# Fitting a helical minibinder to a flavin reductase-like protein

How does a helix grip a surface covered in groups that water already satisfies? This site, on a flavin reductase-like domain-containing protein from Tissierellia, mixes arginines and acidic residues with serine, threonine and asparagine. A binder must repay the cost of displacing that water through charge pairing, hydrogen bonds and close packing.

Target sequence, possibly a single domain: MKNNDFILFAKKNNGEINGMTCGWVTDGILWNKNVKMVFVRKSRYTYEFLMDSDHFFTAKFDDEKLLNYFGSVTGRDEDKIKKSGLKIVSENGREKVEGALENIYMRKIAVFDSSKAEFLDEEISKKFREDEDAHVIFVGEIL

Starting minibinder, 83 residues: SSAELAALERQTAEDMEQMEFIMRRLLEMLAEFEEDLEKNGGLSPKNEENAEIFMELMEIFMKKAARVQAARRRMAELRRQQQ

Modelled complex:
């Protein structure tokens, strides 16, 4: 839960928002854009939100209790944003989380299904063959 | 039904992933507790507070484990009804 964890949020077209704690992220440059890649299993409730959204956003916190909560509780069971007391506001048409150490707002520009990928490392390939709940990679252009 | 089976599969996969997350956090906290005891002969104020968080995570883990077990029994029943 140290320096790399963040909370990933997405807002459905109907206005409903959900979030989850993530530890996997890749940053870089693709297609002459600054991007983040986030990795979400298809079974996650947030996956449904990411699929029904043009944008997503991330927030960093130095609050282990908050990160534990968003990592251990499913939004299928309860409204995590309401229960946590987080305030999500719109600033210049972009969602952000009040009090976060960092807010990044992104346009979803590509989606990759890792179940179609070839994994060349023996250990990773074995794990993938045994895992029916594949990650989907969402590529976000940092706005 | 097929819809119920699929929903239970998604719930179980998500519960298990979250249990893995919890277990990783619990192990990290245990390592911090052990370090405090070895170096200081007792838990720091931060790690005394974290002991409450540790117990809360254990409770969540146990609730998820029970739900996974119940879901697996229900899925087995549904699969038998489809034979």
């Amino acid at each position: 839960m140290k320096n790399n964890d963040f909370i990933l949020f997405a807002k459905k077209n109907n206005g409903e928002i959900n979030g989850m704690t993530c530890g996997w992220v890749t940053d870089g440059i693709l297609w002459n854009k600054n991007v983040k890649m986030v990795f979400v299993r298809k079974s996650r409730y947030t996956y449904e939100f990411l699929m029904d959204s043009d944008h997503f956003f991330t927030a960093k916190f130095d609050d282990e209790k908050l990160l534990n909560y968003f990592g251990s509780v499913t939004g299928r069971d309860e409204d995590k944003i309401k229960k946590s007391g987080l305030k999500i506001v719109s600033e210049n048409g972009r969602e952000k989380v009040e009090g976060a150490l960092e807010n990044i707002y992104m346009r979803k520009i590509a989606v990759f299904d890792s179940s179609k990928a070839e994994f060349l490392d023996e250990e990773i390939s074995k794990k993938f063959r045994e895992d029916e709940d594949a990650h989907v990679i969402f590529v976000g252009e940092i706005l | 039904s097929s819809a119920e089976l699929a929903a239970l599969e998604r719930q179980t996969a998500e519960d298990m992933e979250q249990m893995e997350f919890i277990m990783r956090r619990l192990l990290e906290m245990l390592a911090e507790f052990e370090e405090d005891l070895e170096k200081n002969g007792g838990l720091s104020p931060k790690n005394e507070e974290n002991a409450e968080i540790f117990m809360e995570l254990m409770e969540i883990f146990m609730k998820k484990a029970a739900r996974v077990q119940a879901a697996r029994r229900r899925m087995a029943e549904l699969r038998r009804q489809q034979q």

All structures and binding effects here come from computation, not experiment. Each mutant is compared with the parent sequence, the best design so far, which changes only when a mutant improves on it.

## L57→R

Q: Binder L57, in helix 2, packs against target N68. Is L57→R likely to gain or lose affinity?

A: It is likely to lose affinity. R57 still packs there and hydrogen-bonds to that residue's backbone, but binder R25 loses its own bond to target N68. The two arginines may compete for one partner.

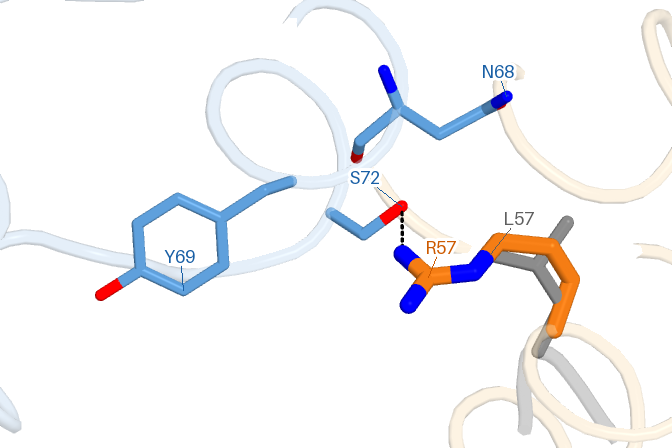
L57→R beside target N68, Y69 and S72, with the old side chain gray, the new one orange and target residues blue. Throughout, dashed lines are the polar contacts of just the one model drawn; the description keeps to bonds found in a majority of the models.

## E56→D

Q: Binder E56, in helix 2, only grazes target K65. Does E56→D damage the interface?

A: No, predicted binding holds. The shorter acid has no lasting target contact, but there was probably little to lose.

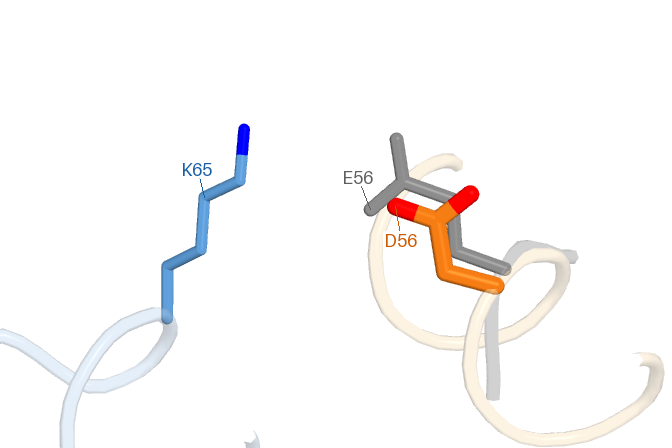
E56→D near target K65.

## A13→S/E28→A

Q: In helix 1, binder A13 rests against target D133, and binder E28 brushes target M1. Does A13→S/E28→A weaken or strengthen the grip?

A: Neither, the modelled grip is essentially unchanged. S13 keeps the packing, plausibly because serine is also small, while A28 gives up only a marginal contact.

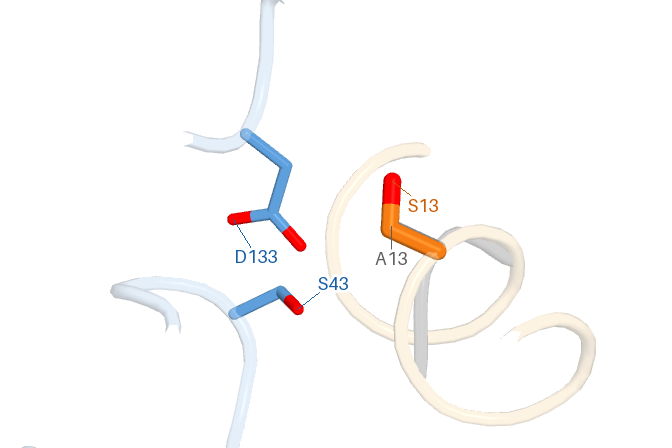
A13→S with target S43 and D133.

## E14→D/K64→Q

Q: Binder E14, in helix 1, packs against target R44 and T74, hydrogen-bonds to T74 and the Y45 backbone, and forms a salt bridge with R76. Binder K64, in helix 2, bonds to the target S72 backbone. Is E14→D/K64→Q likely to gain or lose affinity?

A: It is likely to lose a great deal, and no reliable binding arrangement emerges. Aspartate may be too short to reach all of glutamate's partners, though the glutamine could also contribute.

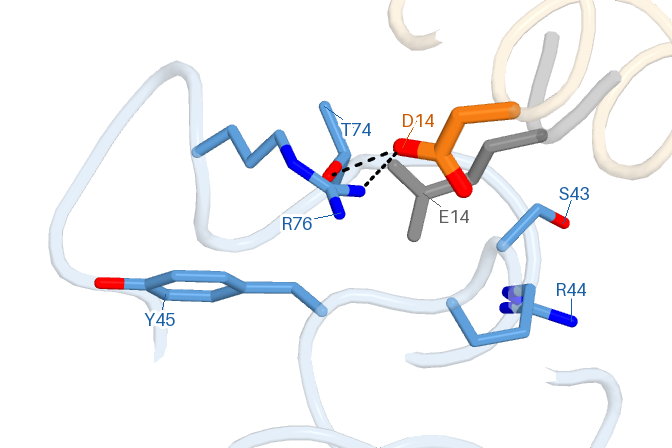
E14→D with target S43, R44, Y45, T74 and R76.

## E14→L/E32→Y

Q: Binder E14 holds that same polar network, while binder E32, farther along helix 1, pairs with target K2. Does E14→L/E32→Y damage the interface?

A: Yes, binding likely suffers badly, and the binder cannot be placed with confidence. Leucine's side chain offers neither charge nor hydrogen bonds, a plausible cause, although this pair cannot separate the two replacements.

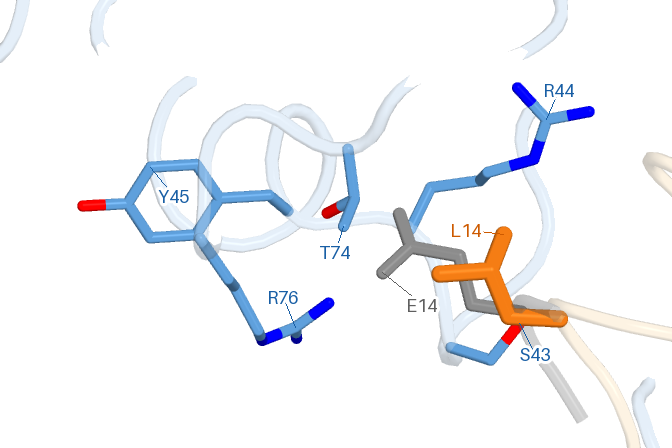
E14→L with target S43, R44, Y45, T74 and R76.

## E32→Q/I53→R

Q: Binder E32 forms a salt bridge with target K2, and binder I53, in helix 2, skims target K65 and N68. Does E32→Q/I53→R weaken or strengthen the grip?

A: Neither, the predicted grip stays about the same. Q32 merely brushes target M1, and R53 packs against target K65. The lost salt bridge may be worth little, or the new packing may offset it.

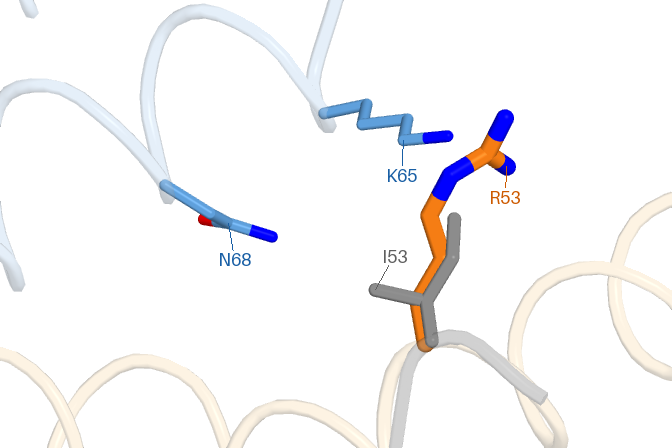
I53→R with target K65 and N68.

## F21→I/I22→L

Q: In helix 1, binder F21 lies against target T21, N68, G71 and S72, and binder I22 also meets S72. Is F21→I/I22→L likely to gain or lose affinity?

A: It is likely to lose heavily. L22 keeps its packing, but I21 only grazes target R44 and G71, and binder Q18 loses its hydrogen bond to the target V73 backbone. A flat ring probably covers this patch better than a short, branched chain, though neither replacement is tested alone.

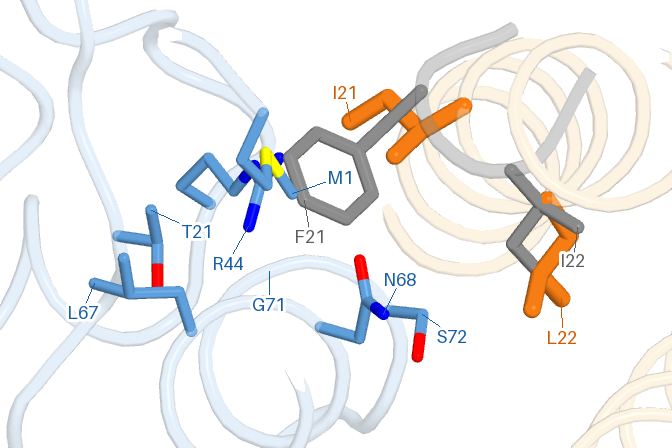
F21→I/I22→L with target T21, R44, N68, G71 and S72 among the residues drawn.

## A13→I/L57→F

Q: Binder A13 sits against target D133, and binder L57 against target N68. Does A13→I/L57→F damage the interface?

A: Yes, predicted binding drops sharply. Both keep their partners, and I13 adds target S43. However, binder E14 and E17 lose packing on target T74 and R44 respectively, and binder Q18 loses its backbone partner, target V73. Extra bulk at either position may shift helix 1.

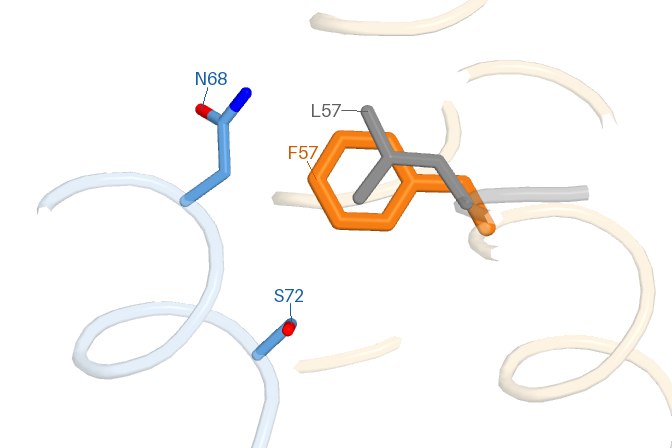
L57→F with target N68 and S72.

## F21→Y

Q: Binder F21 covers target T21, N68, G71 and S72. Does F21→Y weaken or strengthen the grip?

A: Neither, the computed grip barely changes. Y21 still packs against target T21, N68 and G71, and adds hydrogen bonds to N68 and the L67 backbone. Keeping the ring seems to be enough, and the new bonds may only repay the cost of taking a hydroxyl out of water.

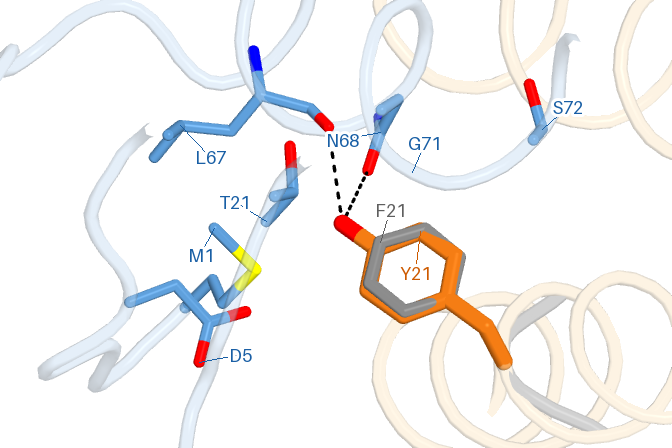
F21→Y with nearby target residues, including T21, L67, N68, G71 and S72.

## I22→W

Q: Binder I22 packs against target S72. Is I22→W likely to gain or lose affinity?

A: It is likely to lose affinity. W22 makes only glancing contact with that serine, although packing increases elsewhere. The large indole may fit awkwardly, but the contacts do not settle the cause.

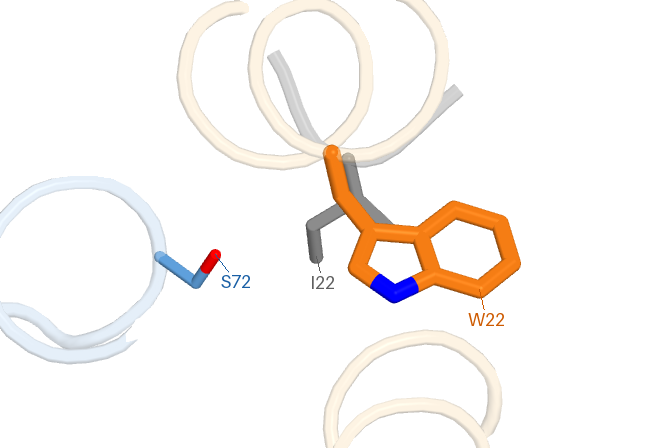
I22→W beside target S72.

## E17→Q

Q: Binder E17, in helix 1, packs and forms salt bridges with target R41 and R44, but lies near the like-charged target D133. Does E17→Q damage the interface?

A: No, binding likely holds. Q17 packs against target R41 and hydrogen-bonds to R44. Relief from repulsion may balance the lost salt bridges.

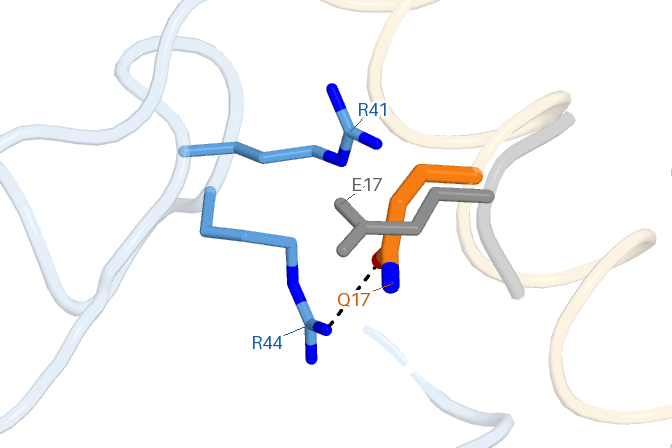
E17→Q with target R41 and R44.

## E17→Q/E56→Y

Q: Binder E17 bridges target R41 and R44, while binder E56 just reaches target K65. Does E17→Q/E56→Y weaken or strengthen the grip?

A: Neither, the predicted grip is much the same. Q17 now both packs against and hydrogen-bonds to target R41. Y56 only skims target Y69 and V73, apparently too lightly to matter.

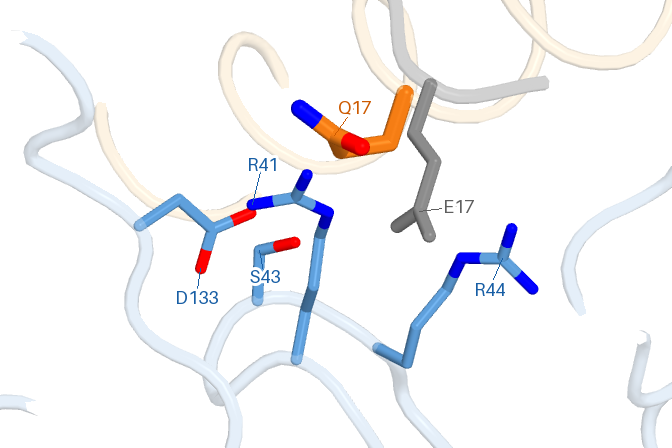
E17→Q with target R41, S43, R44 and D133.

## R25→L/K64→Y

Q: Binder R25, in helix 1, pairs with target E64 and hydrogen-bonds to target N68. Binder K64 bonds to the target S72 backbone. Is R25→L/K64→Y likely to gain or lose affinity?

A: It is likely to lose much of it, and no dependable complex emerges. Two flexible, positive side chains give way to greasier ones, which may suit this polar surface poorly. Either could be responsible.

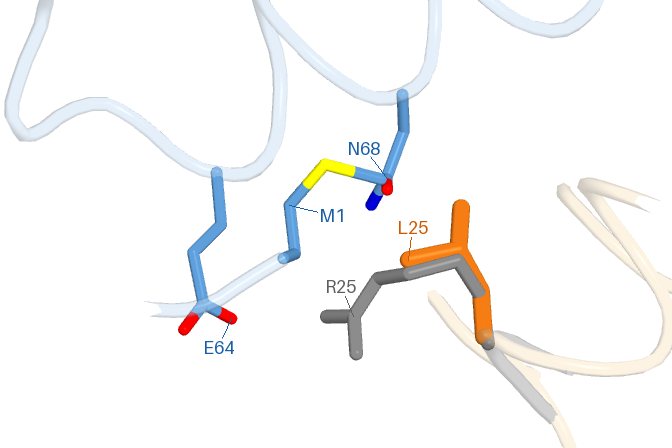
R25→L laid onto the earlier design's pose, with target M1, E64 and N68.

## E17→D

Q: Binder E17 pairs with target R41 and R44, close to the acidic target D133. Does E17→D damage the interface?

A: No, it likely benefits binding. D17 keeps both salt bridges and no longer crowds target D133. Binder E20 also pairs with target R41, and binder Q18 packs against target R44, although binder E14 loses packing on target T74. The shorter acid probably avoids the repulsion while keeping the attraction that glutamine gives up. This mutant becomes the parent sequence.

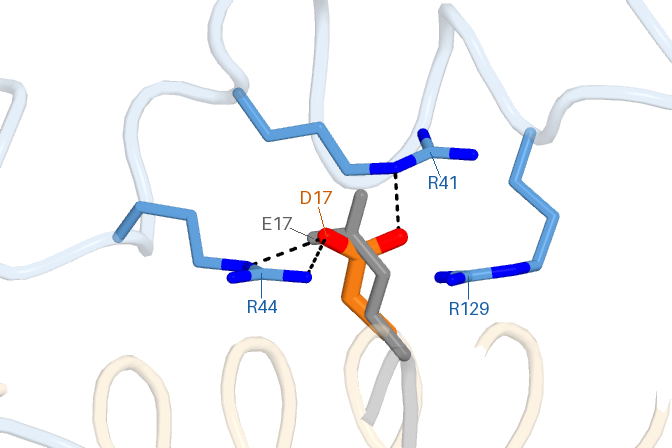
E17→D with target R41, R44 and R129.

## E56→L/K64→F

Q: Binder E56 grazes target K65, and binder K64 hydrogen-bonds to the target S72 backbone. Does E56→L/K64→F weaken or strengthen the grip?

A: It greatly weakens the predicted grip. L56 finds no stable contact, and F64 only brushes target S72 and D77. Binder Q18 loses packing, and binder R25 parts from target E64. Since position 56 tolerates other replacements, suspicion falls on a greasy ring displacing lysine near an acid, but this remains an inference.

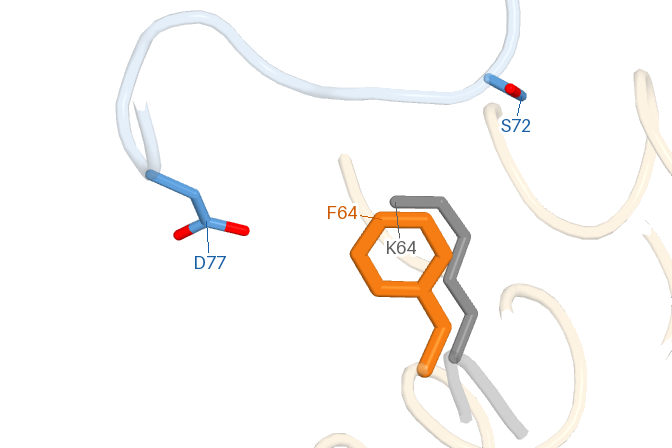
K64→F with target S72 and D77.

## E32→Y

Q: In the current parent sequence, binder E32 has no persistent target contact. Is E32→Y likely to gain or lose affinity?

A: Likely neither; affinity probably holds. Y32 also stays clear of the target, while binder R25 gains a salt bridge with target D5. This tolerance points to E14→L as the cause of the earlier loss with E14→L/E32→Y, although the parent sequence differs.

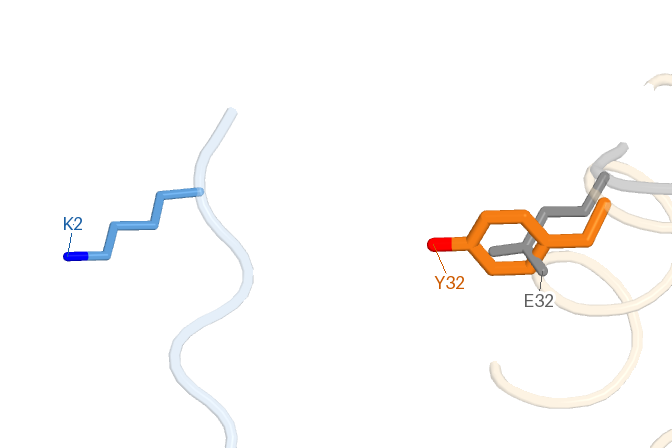
E32→Y with target K2.

## I22→F/I53→Q

Q: Binder I22 packs against target S72, and binder I53 lightly touches target K65 and N68. Does I22→F/I53→Q damage the interface?

A: No, it likely benefits binding. F22 only grazes target S72, but Q53 packs against target K65 and hydrogen-bonds to its backbone and to N68. Binder D17 adds a salt bridge with target R129, binder R25 switches from target E64 to D5, and binder K64 loses its bond to target S72. Glutamine's amide, which both donates and accepts hydrogen bonds, plausibly suits this polar patch, though neither replacement is isolated. Both are carried forward.

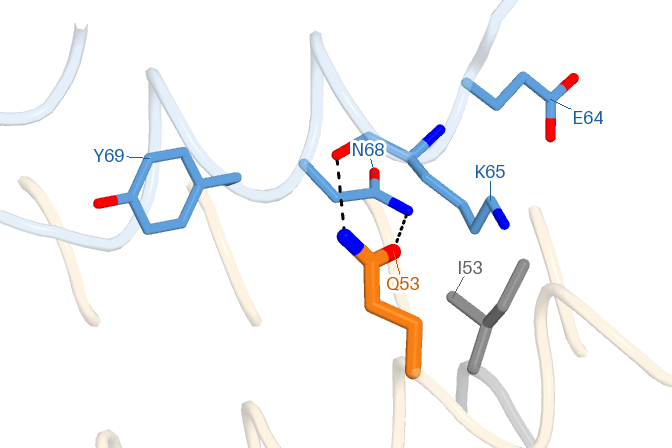
I53→Q with target E64, K65, N68 and Y69.

## What this target wants

The best design carries E17→D/I22→F/I53→Q. Its interface is confidently modelled, and its predicted binding is far better than that of the starting design.

Final sequence: SSAELAALERQTAEDMDQMEFFMRRLLEMLAEFEEDLEKNGGLSPKNEENAEQFMELMEIFMKKAARVQAARRRMAELRRQQQ

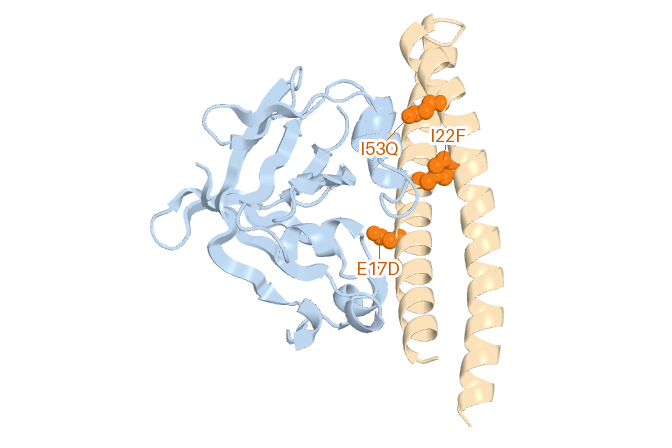
The final complex, with the target pale blue, the binder pale orange and side chains that differ from the start as orange spheres.

The predictions favor acids on helix 1 facing the target's arginines. Binder position 14 appears to need glutamate's reach and charge to link target Y45, T74 and R76. Position 17 does best with the shorter aspartate, which meets target R41, R44 and R129 without crowding D133. Beside it, binder Q18 bonds to the target V73 backbone.

At binder position 21, they favor an aromatic ring, phenylalanine or tyrosine, over target T21, N68 and G71. Around it, the best design uses binder R25 and Q53 to hydrogen-bond to target N68, with binder L57 packed alongside. Positions 28, 32 and 56 appear more forgiving.

They argue against arginine at binder position 57 and tryptophan at 22. With less certainty, because these replacements come in pairs, they favor keeping position 13 small, R25 in place and lysine at 64. Every mutant that replaces that lysine fares far worse in the models, yet the best design does without its hydrogen bond, so its value may lie in charge or shape.